# Tuning a helical minibinder against a DUF305 protein

The target, a DUF305 domain-containing protein from Georgfuchsia toluolica: MGGSDVPARYGATFARFASGMDLGMDKMMRDMHAPGYTGNADVDFLAMMIPHHEGAVEMARLVLIHGRDPLTRKLAEEIIASQVVEIEGMKRRLAILSAKSGPERDEFPALAGTRGSP

The starting 93-residue minibinder: MSEELSKEEKEFLKAIIDAFEKLVKEILDESDDPKTAFSLLKLFLKNLAKQGFNPEKIKEKKDAIDRMEKEAKDGDDDAKLILEFLEALRKLV

Backbone model:
Amino acid sequence: MGGSDVPARYGATFARFASGMDLGMDKMMRDMHAPGYTGNADVDFLAMMIPHHEGAVEMARLVLIHGRDPLTRKLAEEIIASQVVEIEGMKRRLAILSAKSGPERDEFPALAGTRGSP
Amino acid sequence: MSEELSKEEKEFLKAIIDAFEKLVKEILDESDDPKTAFSLLKLFLKNLAKQGFNPEKIKEKKDAIDRMEKEAKDGDDDAKLILEFLEALRKLV
Repeated sequence: MGGSDVPARYGATFARFASGMDLGMDKMMRDMHAPGYTGNADVDFLAMMIPHHEGAVEMARLVLIHGRDPLTRKLAEEIIASQVVEIEGMKRRLAILSAKSGPERDEFPALAGTRGSP
Repeated sequence: MSEELSKEEKEFLKAIIDAFEKLVKEILDESDDPKTAFSLLKLFLKNLAKQGFNPEKIKEKKDAIDRMEKEAKDGDDDAKLILEFLEALRKLV
């Protein structure tokens, strides 16, 4: 038996909130996985955490549009205000680390001659 | 003198302000909630100060927000003041 559309069942305002939350979650998960791992934990952390924070900001924005509880709304405001700055800081750091590519990552091309094979 | 922001710092601050302005405008457009917008502005400046940007210019903007909030009387005027403040934030750059 197929289920009903849960957002529509709870009224139009909640339907918009739930639809926005679902779309934001889907976008966040796609964006977190899209880069793939590079093998550099610092780069991979930043590449994943930027879209994770963007998703949190979107969810907080939706609560400020559709939510009514003052304490929940205050938490959402704090999320937005802090994470907008963190996102741009992470983007800046990621750009710096990504500019360090190519031969500067090959530390010792001659090391093959100094490490024995088993 | 290096009292002014470097080019890199200006670009970083501009990107932060652009992102924040978009969010505040969306909230004003969708909910017309200037009280939330004022709260966001205050919290945003607190977070910019944590980044070590020119603290005296940030203090000037915090003082301006406090004056605007004290003068706020109705929703239409509040939204206009908030939009003017968002434009003035670019002077931090």

The site is a helical surface where the target's hydrophobic V57, L64, I65, I80 and V85 lie among its charged R61, R73, E77, E78, E88 and R92. The binder covers it with its first two helices and their connecting loop. All structures and binding effects here are computed predictions, not laboratory measurements. Every substitution is in the binder, and each round is built on and compared with the best design so far.

## Round 1

E to Q at position 26 and A to G at position 37 give a predicted gain, and both carry forward. In helix 1, Q26 still rests against target R61 but gives up the salt bridge, so that charge pair appears dispensable. Position 37 has no lasting target contact either way.

Elsewhere, binder F20 and F44 reach target V84, and binder I27 replaces T36 against target L64. This added hydrophobic contact may help, though neither substitution can be credited alone.

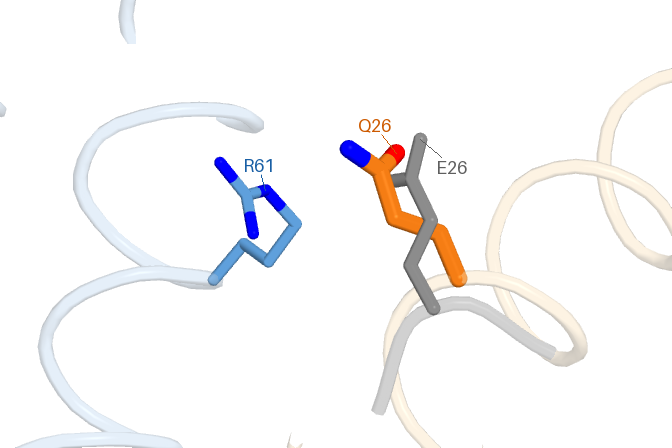
Position 26, E to Q, beside target R61, with the old side chain gray, the new one orange and target residues blue. The close-ups each come from a single predicted structure, whose polar contacts are dashed; a bond that most other predictions lack is treated as absent in the text.

## Round 2

E to D at position 8 with L to K at position 40 brings a large predicted loss, and no reliable bound arrangement emerges. Binder E8 only grazed target R92, whereas L40 in helix 2 sat against target E77 and I80. Putting a charge into that hydrophobic contact is the likelier problem.

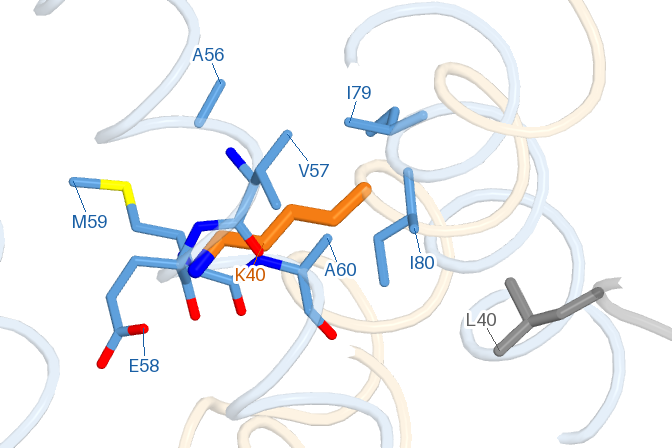
Position 40, L to K, with the variant laid onto the earlier design's pose near target V57, A60 and I80.

## Round 3

The pairing of F to A at position 20 and L to R at position 43 produces a predicted loss. Alanine drops the phenylalanine's contact with target V84. Where binder L43 lay along target E77 and E78, arginine forms salt bridges with both, but also approaches the positive target K74. Repulsion or lost hydrophobic surface could outweigh the new charge pairs.

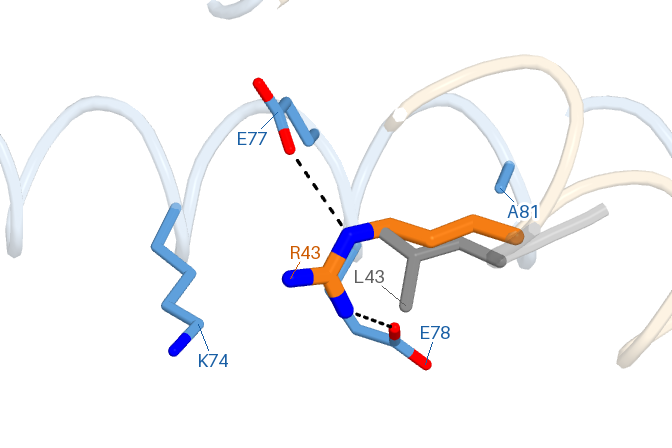
Position 43, L to R, among target K74, E77, E78 and A81.

## Round 4

With E to R at position 30 and D to L at position 33, the predicted loss is large and the binder cannot be placed with confidence. Binder E30 had paired with target R61 and touched I65, while D33 in the loop paired with target R73. Both salt bridges become impossible, and the new arginine would plausibly repel R61.

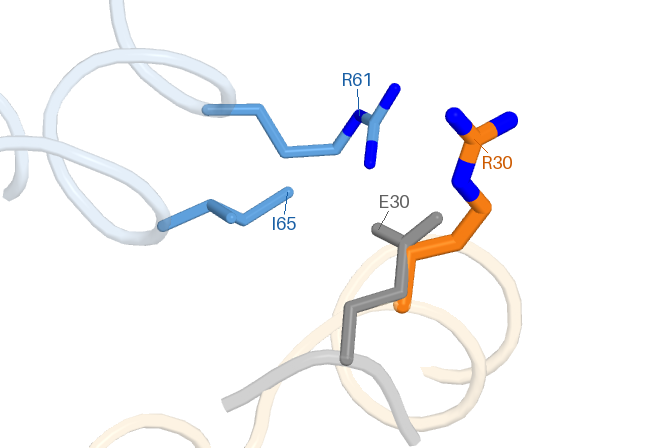
Position 30, E to R, near target R61 and I65.

## Round 5

Changing E to Q at position 8 and S to V at position 39 leads to a predicted loss. Position 8 keeps its faint contact with target R92. Binder S39 hydrogen-bonded to target E77, but valine can only lean against it. A branched nonpolar group may be a poor neighbor for that carboxylate.

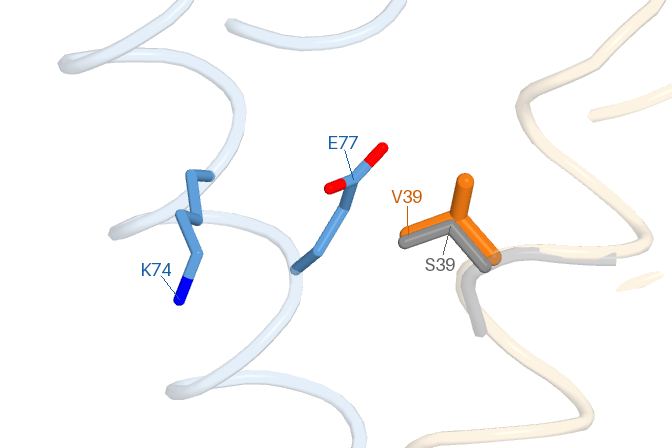
Position 39, S to V, beside target K74 and E77.

## Round 6

A large predicted loss follows Q to L at position 26 and L to K at position 43, leaving no dependable model of the complex. Binder Q26 had rested on target R61, and L43 on target E77 and E78. As in round 3, a positive residue at 43 accompanies a loss despite those acidic neighbors, though L26 may share the blame.

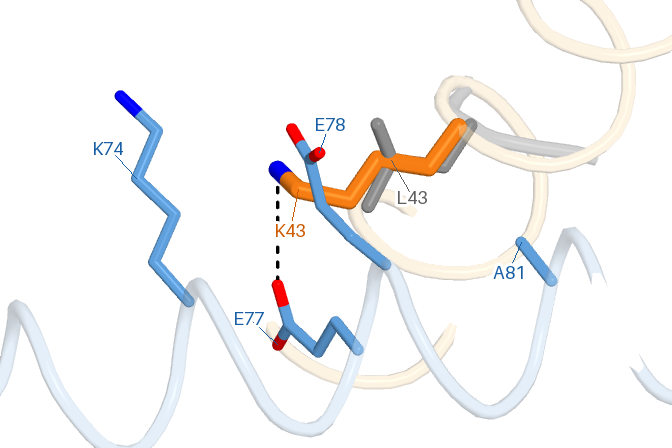
Position 43, L to K, near target K74, E77, E78 and A81.

## Round 7

E to D at position 8, L to V at position 23 and N to Q at position 47 deliver a predicted gain, and all three carry forward. The smaller V23 keeps target V57 and trades V84 for I80. Binder Q47 retains target A81 and S82, and D8 still just brushes target R92.

The extra contacts that binder F20, F44 and I27 made in round 1 disappear, while T36 returns to target L64. The helices may sit more comfortably, but the contacts do not identify a cause. Seeing D8 here strengthens the suspicion against K40 in round 2.

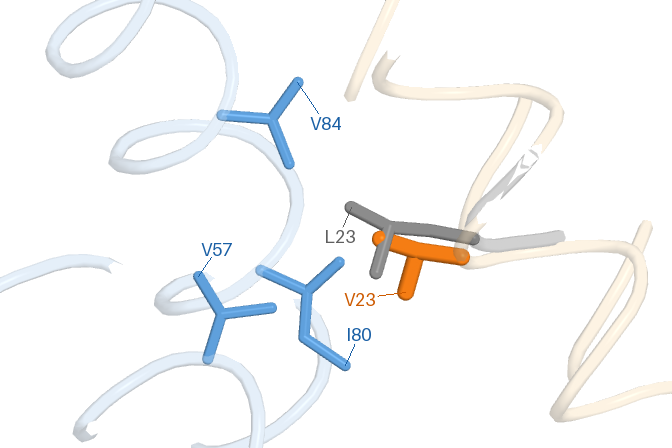
Position 23, L to V, among target V57, I80 and V84.

## Round 8

A to E at position 49 and E to Q at position 69 leave predicted binding essentially unchanged, so neither is kept. These positions, in helices 2 and 3, make no sustained target contact before or after, which fits the flat result.

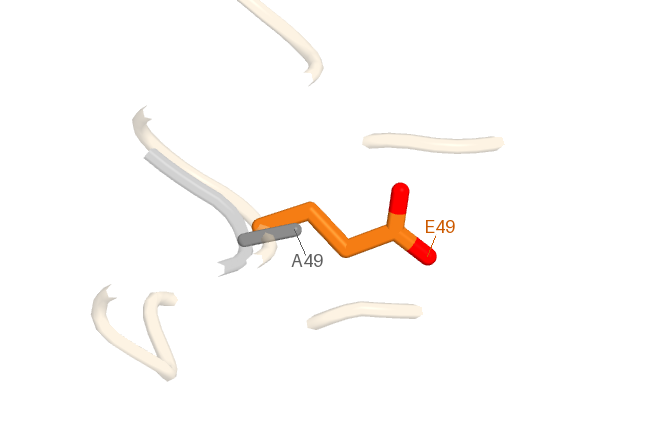
Position 49, A to E, with no target residue close enough to draw.

## Round 9

There is no clear predicted change from D to Y at position 8 and D to Y at position 32, and both are dropped. Position 8 moves from a glancing contact to a backbone hydrogen bond with target R92, while loop position 32 stays uninvolved. A bond at the interface's edge may add little when water can satisfy the same groups.

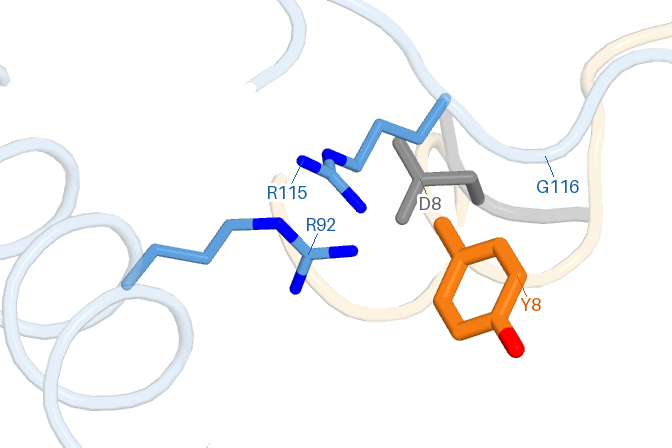
Position 8, D to Y, near target R92, R115 and G116.

## Round 10

Predicted binding holds level with D to L at position 8 and A to R at position 19. Leucine remains peripheral to target R92. Binder A19 touched target E88, whereas arginine forms salt bridges with target E54 and E88 and lies along V84 and I87. It also nears the positive target K91, which may offset those attractions. Neither substitution is retained.

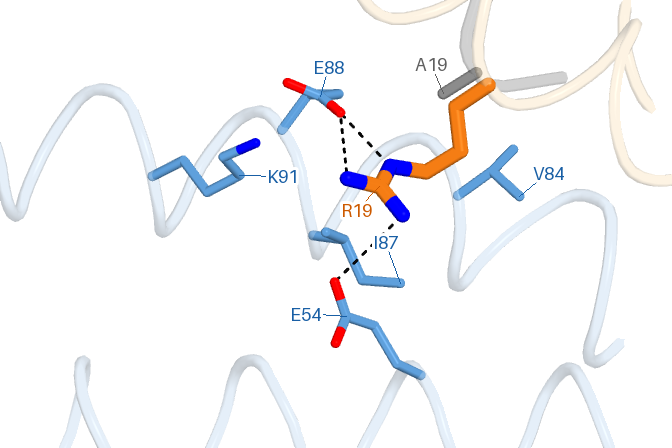
Position 19, A to R, among target E54, V84, I87, E88 and K91.

## Round 11

Combining A to I at position 19, E to L at position 30 and Q to N at position 51 causes a large predicted loss, with no trustworthy placement of the binder. The original residues contacted target E88, R61 with I65, and V85, respectively. As in round 4, removing the acid that pairs with R61 is a suspect, although a bulkier residue at 19 or a shorter one at 51 could contribute.

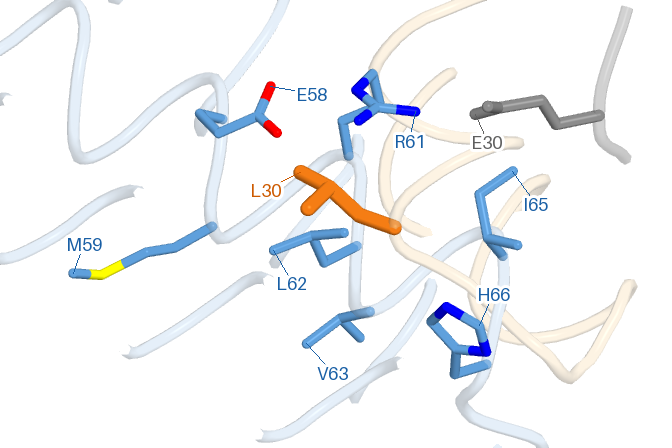
Position 30, E to L, with the variant laid onto the earlier design's pose near target R61, L62 and I65.

## Round 12

For S to K at position 31 with L to P at position 43, the result is a large predicted loss and an unresolved binding mode. Binder S31 only skimmed target L64 and I65. Proline replaces the leucine lying against target E77 and E78 and, lacking a backbone NH, probably disrupts helix 2.

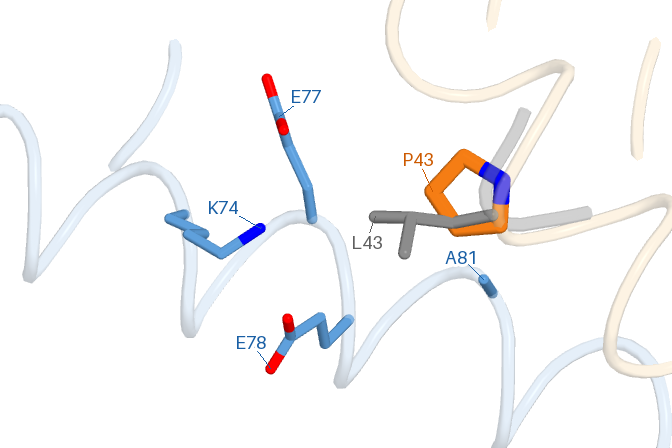
Position 43, L to P, near target K74, E77, E78 and A81.

## Round 13

I to V at position 16, D to L at position 33 and L to I at position 40 add up to a large predicted loss. The shorter V16 keeps target E88 but lets go of V85. Binder L33 exchanges the salt bridge with target R73 for marginal contact with it and L64. Binder I40 still meets target E77 and I80, although its branching may fit differently. Any of these could contribute.

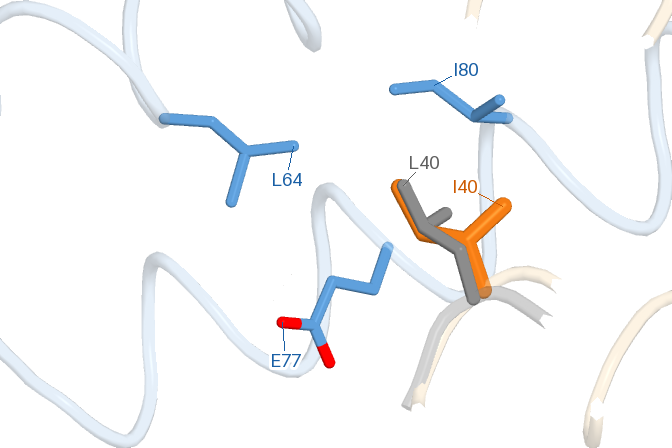
Position 40, L to I, beside target L64, E77 and I80.

## Round 14

D to Q at position 33 and S to A at position 39 make little predicted difference and are not kept. Binder Q33 stays against target R73 without a salt bridge. A39 loses the serine's hydrogen bonds to target K74 and E77, while binder I27 and S31 pick up contacts with target L64.

Neither polar interaction therefore looks essential. Alongside the earlier rounds, this suggests that 33 prefers a polar residue and 39 a small one.

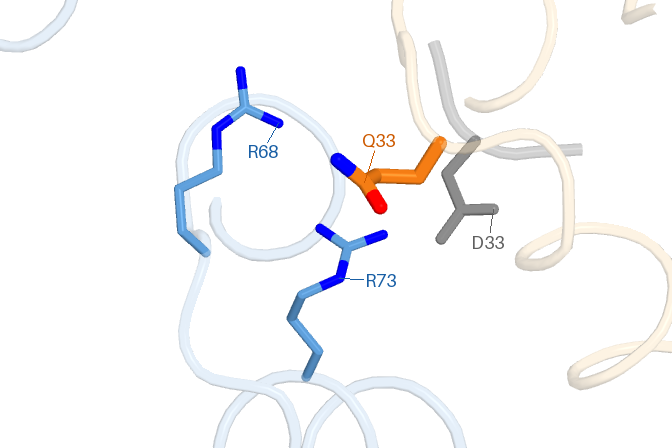
Position 33, D to Q, near target R68 and R73.

## Round 15

The outcome of L to H at position 40 and L to M at position 43 is a predicted loss. Both keep their target partners, with H40 adding a hydrogen bond to the backbone of E77 and M43 reaching K74. However, binder T36 loses target L64 and R73, and binder S39 loses its bond to target E77. The new shapes may unseat this end of helix 2.

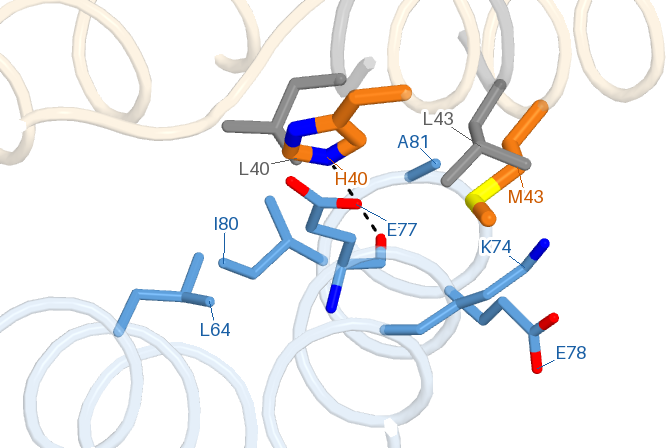
Position 40, L to H, and position 43, L to M, near target L64, K74, E77, E78 and I80.

## Round 16

D to Q at position 77 and A to G at position 88 yield a predicted gain, and both are kept. These binder positions lie in helix 4 and have no persistent target contact before or after. Binder Q47 now also reaches target V85, so a shift in the bundle is possible, but the contacts leave the gain largely unexplained.

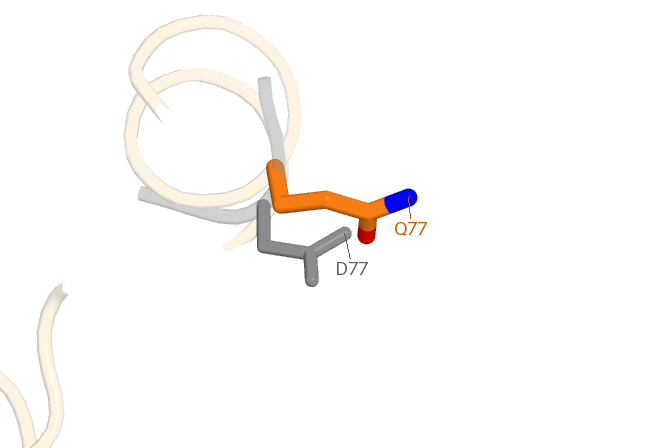
Binder position 77, D to Q, with no target residue close enough to draw.

## What the predictions favor for this target

The best design overall comes from round 16: MSEELSKDEKEFLKAIIDAFEKVVKQILDESDDPKTGFSLLKLFLKQLAKQGFNPEKIKEKKDAIDRMEKEAKDGDQDAKLILEFLEGLRKLV

It carries the substitutions from rounds 1, 7 and 16, with a large predicted gain over the start and a confidently modelled interface.

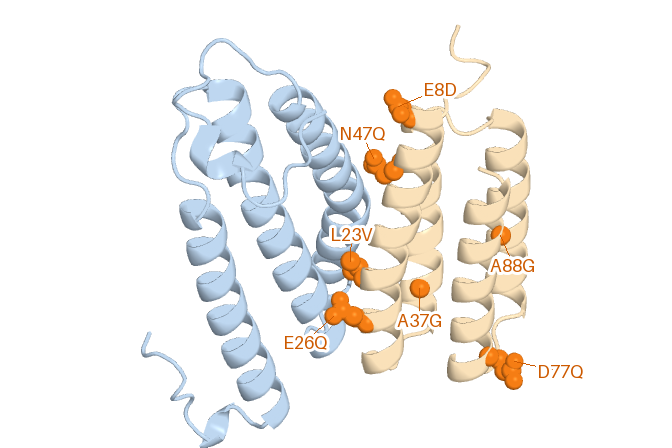
The final complex, with the target pale blue, the binder pale orange and side chains that differ from the start as orange spheres.

The predictions favor hydrophobic contact along both helices. Binder F12 covers target E88, G89 and R92, I16 meets V85 and E88, and V23 meets V57 and I80. Leucines at 40 and 43 lie against target E77, E78 and I80, and every variant replacing either showed a predicted loss. Since substitutions always came in groups, these preferences remain inferences.

Around that core, the models favor an acid at binder 30 for target R61, a polar residue at 33 for R73, and a small residue at 39 beside E77. Neutral glutamine serves at 26 against target R61, and at 47 and 51 near target V85. Position 8 tolerates varied side chains.

The predictions argue against positive charge at 30, 40 or 43, leucine at 30 or 33, and proline within helix 2. Here, preserving the leucines' fit looks more valuable than adding salt bridges to the target's glutamates.